Target, a homing endonuclease LAGLIDADG domain-containing protein from Agaricomycetes: MNKALKEMLVGVILGDAHIKKTGLNKAFISFEQSIKKLDYLNHLLTITKNEGLSLMNDKLREYTRTDLRNSSISQSGYFRTHSIEQLKPIADLFLDYSGKKVIPLNIAEHLTPRSLAFWIMDDGQHVKNGGLTLCTTPP

Starting nanobody binder, numbered sequentially along its chain: DVQLVESGGGVVQPGGSLRLSCVASGYIFGIAAYGWYRQAPGKEREKVAHIFRGGATLYADSAKGRFTISRDESKNTVYLQMNSLRPEDTAAYYCRARRLIGRPSYWGQGTLVTVSS

Co-folded model of the target and the binder:
Amino acid sequence: MNKALKEMLVGVILGDAHIKKTGLNKAFISFEQSIKKLDYLNHLLTITKNEGLSLMNDKLREYTRTDLRNSSISQSGYFRTHSIEQLKPIADLFLDYSGKKVIPLNIAEHLTPRSLAFWIMDDGQHVKNGGLTLCTTPP
Amino acid sequence: DVQLVESGGGVVQPGGSLRLSCVASGYIFGIAAYGWYRQAPGKEREKVAHIFRGGATLYADSAKGRFTISRDESKNTVYLQMNSLRPEDTAAYYCRARRLIGRPSYWGQGTLVTVSS
Repeated sequence: MNKALKEMLVGVILGDAHIKKTGLNKAFISFEQSIKKLDYLNHLLTITKNEGLSLMNDKLREYTRTDLRNSSISQSGYFRTHSIEQLKPIADLFLDYSGKKVIPLNIAEHLTPRSLAFWIMDDGQHVKNGGLTLCTTPP
Repeated sequence: DVQLVESGGGVVQPGGSLRLSCVASGYIFGIAAYGWYRQAPGKEREKVAHIFRGGATLYADSAKGRFTISRDESKNTVYLQMNSLRPEDTAAYYCRARRLIGRPSYWGQGTLVTVSS
């Protein structure tokens, strides 16, 4: 897995992206965002394609949900990868034995400024993602 | 269980400066990032600047070069130094704290910044 792809995946998995182990040695990742953030979701799709992950969807899917408890309506965009072996190492990093997402004890070894930027951009709140410039400062 | 209190807002002329403060209290050990956000009337709330545990910073294009986010750990305070202020910077400014795991984030009540001649 190349560095640019790993940096993005670390950031979005800490955010709202869903990762799931499948079979003995594979995983998939899926991405879902409000339709108000489709530009960001298309950006993720473009990176994912360009970095060579096998995609189940080569275009975003849009769909509407109704919450039966309160009849609220939400609209989302979505895409996911195929189940692939390339994602197993990052799934092992973020999923416990039961498949629940956890923060690994060694997370600091995997965080970069770019990962943190993706973590901030991958926000479920209705907050505008402007252009962002990352500045690192020495510890 | 985390409280954030912003201060330092006010009225200033174009080209002026303000320093916003955000004092964090409660159980703040696990906070991975603090950020400043703003919302002008009739507009969506937008990201302005973030500071991460470890000192890295992230700025919106509209803020870079003019605004500086910083943190004083001894005072549990996050600052936004705003220079070269423009009428477009007029907004309510909000402090936000985020943990790395889970989704609860903590927001302050906001401080109003008005830039007008």

All structures and binding changes described here came from computer prediction, and none was measured in the lab.

## Mutant 1

Together, F29S, L58I and R98M were predicted to be harmful, so the starting design remained the template, the best design so far on which each mutant was built. In the binder, F29 (CDR1) had made no consistent contact, while R98 (CDR3) rested against target W119. L58 (CDR2) nestled between the target's helical A117 and I120 and its strand residues L132, T133 and L134. Isoleucine branches nearer the backbone and may have fitted there poorly, but the mutant could not be placed reliably, and no mutation could be singled out.

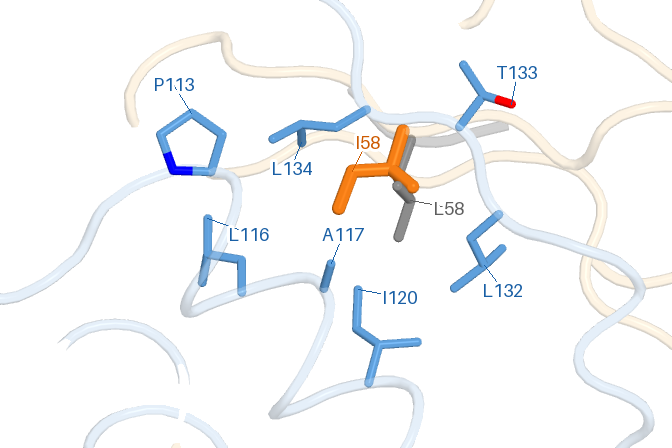
L58I near target A117, I120 and L132 to L134, with the old side chain gray, the new one orange and target residues blue. Each close-up shows one of several predicted models, with close polar atoms joined by dashes; only those that persist from model to model count as bonds in the text.

## Mutant 2

The pair H50I and R99S was also predicted to be harmful. Binder H50 (CDR2) had leaned on target I120, whereas R99 (CDR3) only grazed target W119. No dependable binding arrangement emerged, so the contacts could not explain the loss.

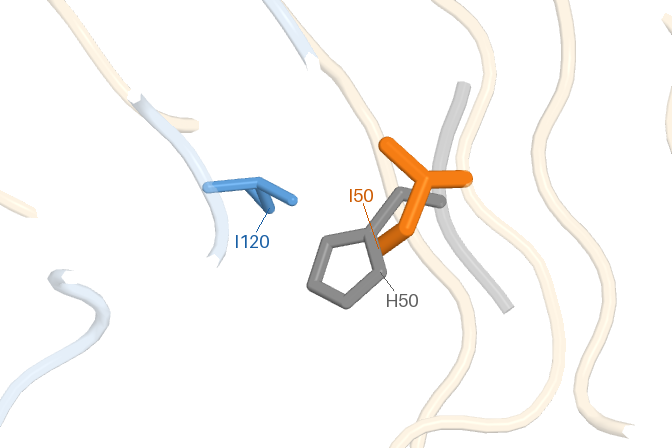
H50I beside target I120.

## Mutant 3

Y59R with L100I was predicted to be helpful, and this mutant became the template. In CDR3, binder L100 had touched only target W119, but I100 also reached L14, I103, I107 and L111, a hydrophobic patch suited to an aliphatic side chain. In CDR2, R59 lost the tyrosine's contact with target C135 but kept the backbone hydrogen bond to T133. The broader hydrophobic contact was a plausible source of the gain, though neither mutation was tested alone.

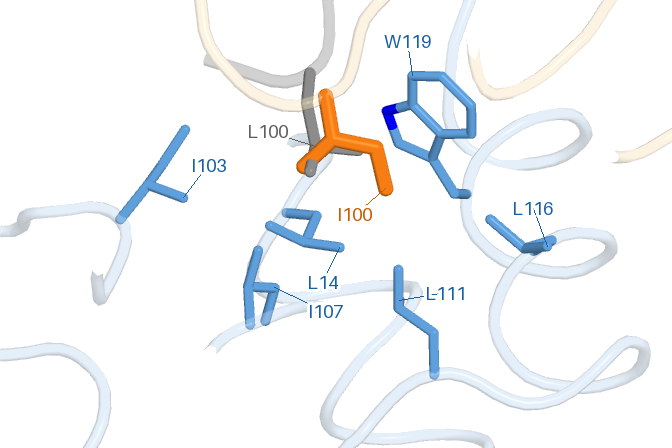
L100I among target L14, I103, I107, L111, L116 and W119.

## Mutant 4

Combining H50L, T57D and R98Y was predicted to be very harmful. In the template, binder H50 met target I120, T57 (CDR2) paired its backbone with target C135, and R98 lay against target W119 and I120 while forming a salt bridge with D123. With all these changed and no trustworthy model of the complex, the cause stayed unclear.

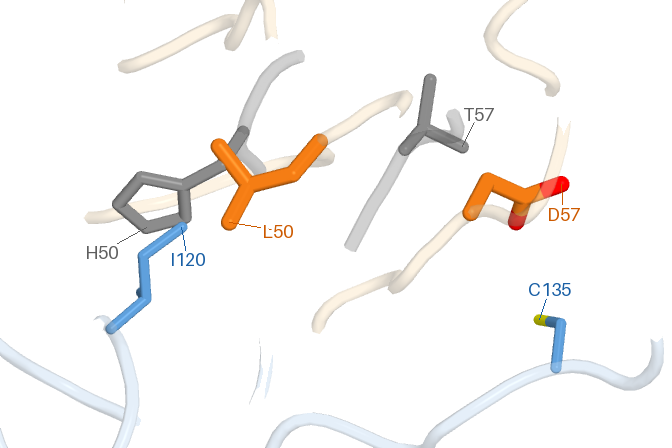
T57D and H50L with target C135 and I120.

## Mutant 5

R59F alone was predicted to be harmless, with no gain, and the template kept its arginine. The backbone hydrogen bond to target T133 survived, and binder K64 regained a contact with that residue. Since a charged and an aromatic side chain served equally, position 59 seemed to work mainly through its backbone.

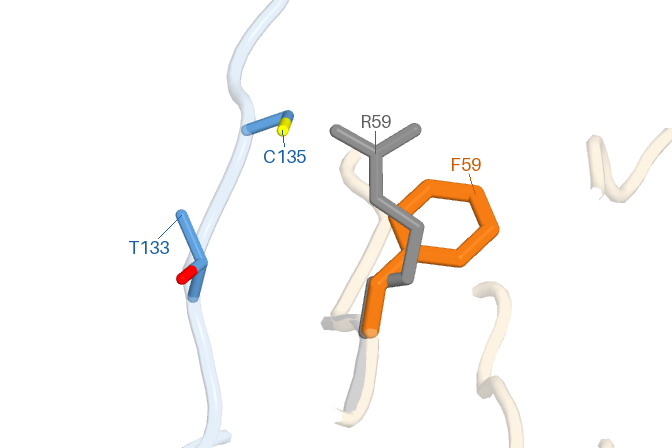
R59F near target T133 and C135.

## Mutant 6

A very harmful effect was predicted for L58T with R96K. Binder R96 (CDR3) had formed a salt bridge with target D123, and lysine preserved the charge. Threonine, however, put a shorter, polar side chain where L58 had filled the hydrophobic site around target I120, L132 and L134. That made L58T the likelier culprit, although the mutant had no reliable placement to confirm it.

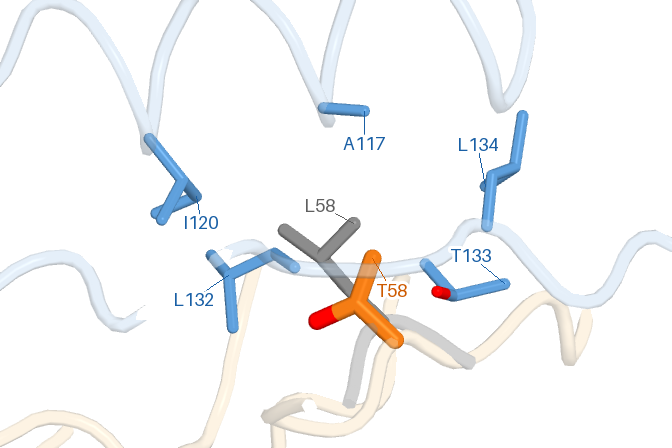
L58T with target A117, I120, L132, T133 and L134.

## Mutant 7

R96Q was predicted to be neutral and was not carried forward. Glutamine lost the salt bridge to target D123 and made no lasting contact, but the binder's framework K47 formed its own bridge to D123. That replacement may explain why the charge at 96 was dispensable.

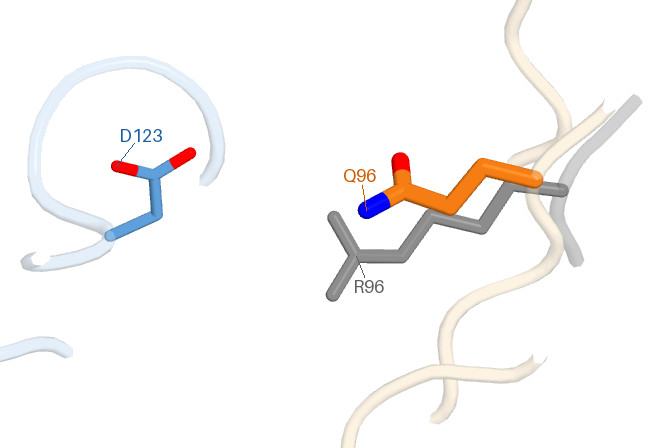
R96Q near target D123.

## Mutant 8

H50R, G54K and L58G together were predicted to be severely harmful. In CDR2, binder G54 had been free of regular contacts, but H50 and L58 both touched target I120. Removing the leucine side chain and bringing a charge beside that hydrophobic residue could each have been costly. The complex was too uncertain to tell.

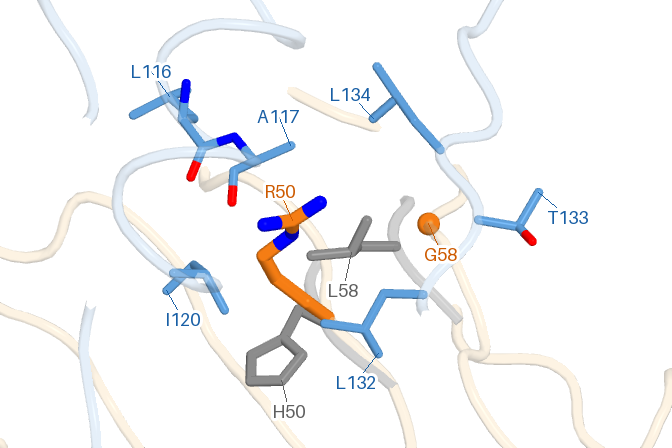
L58G and H50R laid onto the template's pose, with target L116, A117, I120 and L132 to L134.

## Mutant 9

On its own, R98M was predicted to be helpful, and it joined the template. Methionine gave up the salt bridge to target D123 but kept the contacts with W119 and I120, and binder K47 gained a hydrogen bond to the backbone of target I120. A flexible nonpolar side chain probably suited those hydrophobic neighbors better than a charged one. This also suggested that mutant 1 had suffered from its other mutations.

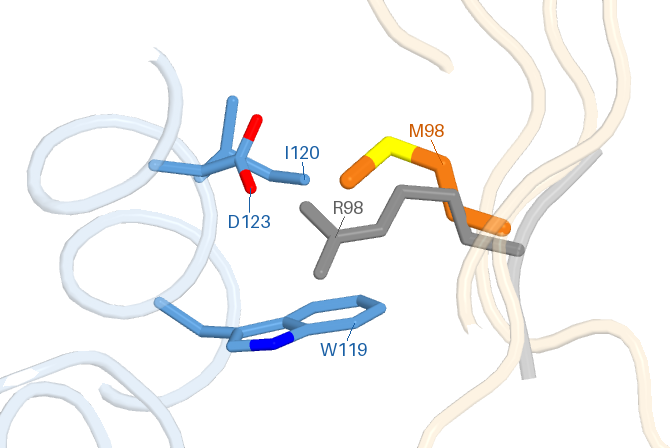
R98M with target W119, I120 and D123.

## Mutant 10

The prediction for S105R was helpful, making this mutant the template. Neither serine nor arginine at this CDR3 position touched the target consistently, so the contacts did not explain the gain.

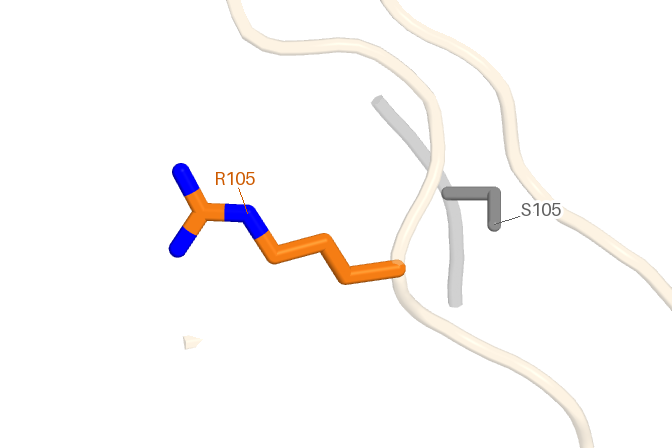
S105R, with no target residue close enough to be drawn.

## Mutant 11

R59K with I100L was predicted to be harmless but no improvement, and the template stood. Binder K59 kept the backbone bond to target T133. L100 retained target W119 but lost L14, I103 and L111, while binder A33 gained contact with W119. Losing that reach at no apparent cost weakened the case that isoleucine alone explained mutant 3.

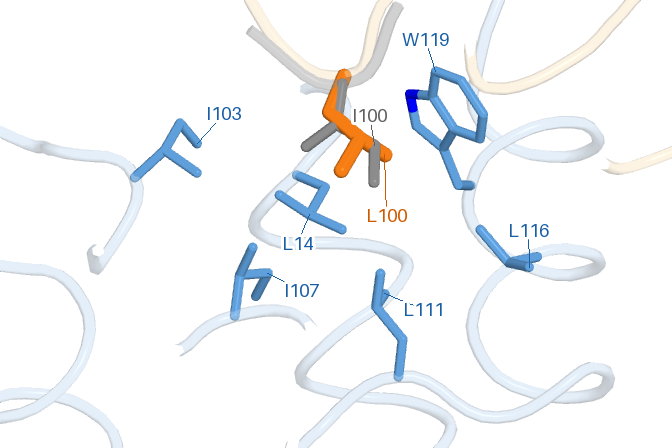
I100L among target L14, I103, I107, L111, L116 and W119.

## Mutant 12

G102R was predicted to make little difference and was not kept. Like the glycine, this CDR3 arginine found no stable partner, and the neighboring binder I101 lost its contact with target I103.

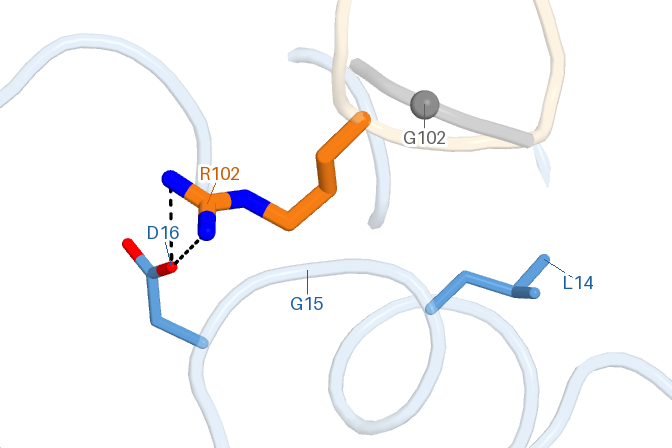
G102R near target L14, G15 and D16, with the old binder laid onto the new pose.

## Mutant 13

The combination A56I, L58F and R99P was predicted to be strongly harmful. In CDR2, binder A56 had touched target P113 and T136, but I56 kept only P113. F58 lost target L132 and T133 and reached toward P113 and L116 instead, while P99, like the arginine, merely brushed W119. Binder K47 also lost contacts with target I120, K128 and N129. The bulkier CDR2 side chains may have disturbed the fit against the strand, though the proline could also have reshaped CDR3.

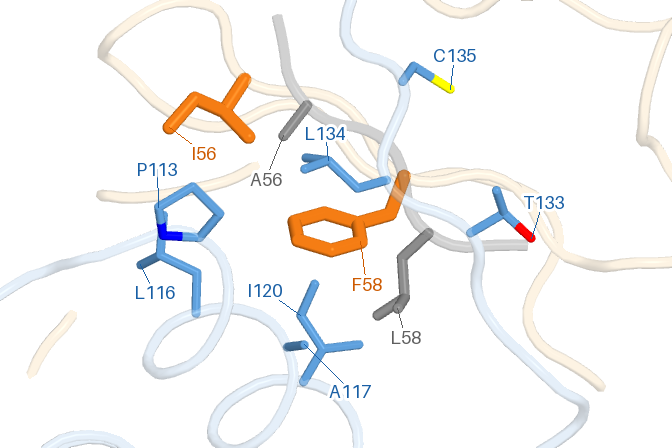
L58F and A56I with target P113, L116, A117, I120 and T133 to C135.

## Mutant 14

T57R with R59P was likewise predicted to be very harmful. Binder R57 kept the backbone bond to target C135 and added contacts with T137 and P139, but P59 lost the bond to T133. The binder shifted, and its framework Y37 and R45 let go of target V127 and K128. Proline lacks a backbone NH and fits poorly into paired strands, which probably contributed.

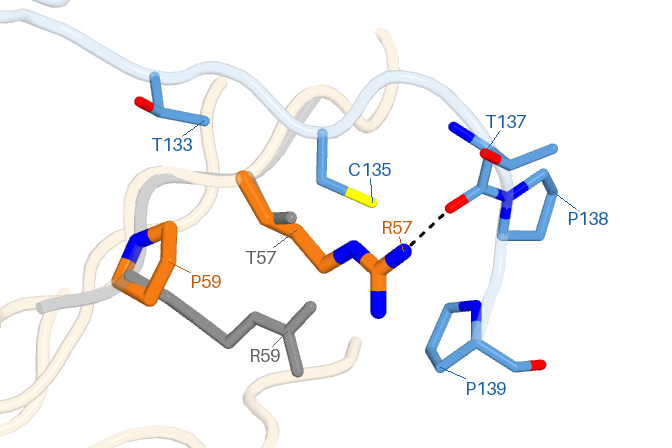
T57R and R59P along target T133, C135 and T137 to P139.

## Mutant 15

Even the small mutation A56G was predicted to be very harmful. The alanine had touched target P113 and T136, whereas glycine only skimmed C135, and binder I101 lost target I103. The methyl group likely filled a small space, and glycine's flexibility may also have loosened CDR2.

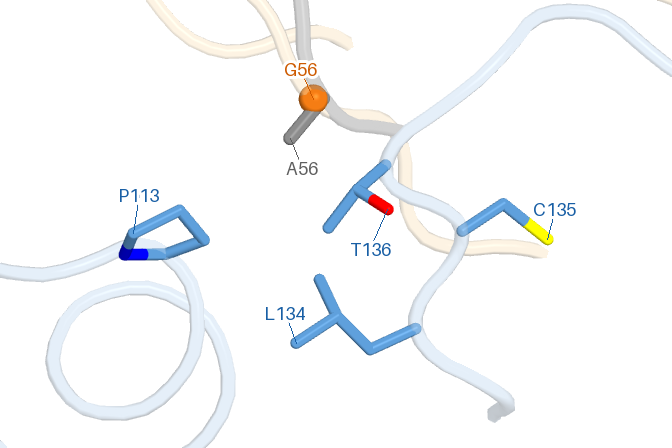
A56G with target P113, L134, C135 and T136.

## Mutant 16

Prediction marked T57W, R59S and I101P together as highly harmful. Binder W57 and S59 kept their backbone bonds to target C135 and T133, W57 added contacts with T137 and P139, and P101 still touched target I103. Yet binder K47 again lost contacts with target I120, K128 and N129. As in mutant 14, extra contacts near the target's C-terminus came with losses at the framework, though no single mutation could be blamed.

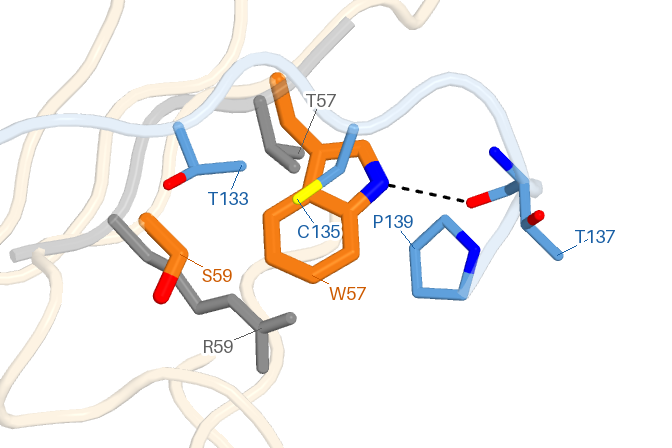
T57W and R59S with target T133, C135, T137 and P139.

## Mutant 17

A32L, R96K and G102R together were predicted to be helpful, and all were kept. Binder L32 (CDR1) touched target W119 as the alanine had, and K96 preserved the salt bridge to D123. R102 now formed salt bridges with target D16, D122 and D123, lay against G15 and W119, and hydrogen-bonded to the W119 backbone, while binder I100 lost contact with W119. An arginine suited this acidic cluster, but G102R alone had been neutral, so its engagement apparently depended on one or both companion mutations.

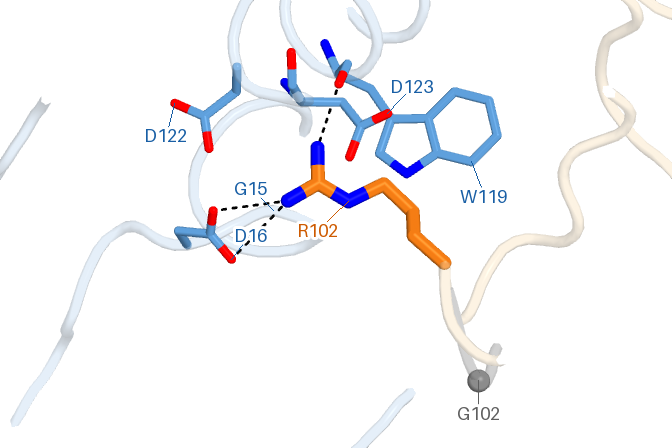
G102R with target G15, D16, W119, D122 and D123, with the old binder laid onto the new pose.

## What the target wants

Mutant 17 was the best design overall, carrying A32L, Y59R, R96K, R98M, L100I, G102R and S105R. It had a confidently modelled interface and was predicted to bind far better than the start.

Final sequence: DVQLVESGGGVVQPGGSLRLSCVASGYIFGILAYGWYRQAPGKEREKVAHIFRGGATLRADSAKGRFTISRDESKNTVYLQMNSLRPEDTAAYYCKAMRIIRRPRYWGQGTLVTVSS

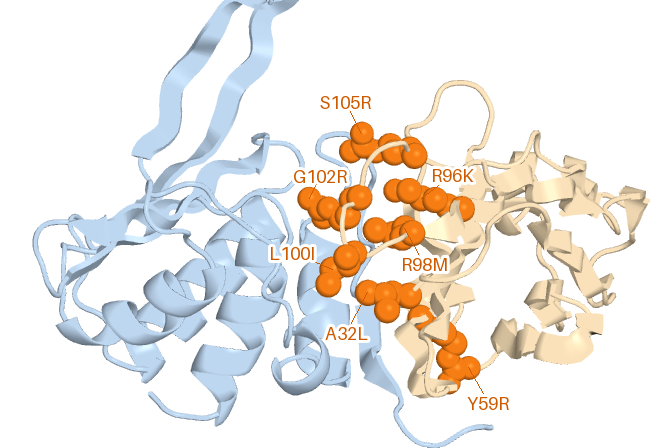
The final complex, with the target pale blue, the binder pale orange and side chains that differ from the start as orange spheres.

The predictions favored a CDR2 paired with the target's strand, through the backbones of binder 57 and 59 to target C135 and T133. They favored alanine at 56, leucine at 58 between helix and strand, and histidine at 50 against target I120. Every mutant altering binder 50, 57 or 58 fared worse, though always with other mutations present. Position 59 accepted arginine, lysine or phenylalanine. The framework also carried part of the interface, with binder Y37, R45 and K47 holding the target's V127 to N129 loop.

Around target W119 and I120, the predictions favored nonpolar side chains, most clearly methionine at binder 98, with isoleucine or leucine nearby at 100. The acidic target D16, D122 and D123 suited positive charges, supplied in the final model by binder K96, R102 and R105, although not every salt bridge mattered.

The changes to avoid were glycine at binder 56 and, less certainly, proline at 59, bulky residues at 56 or 57, and any replacement of L58.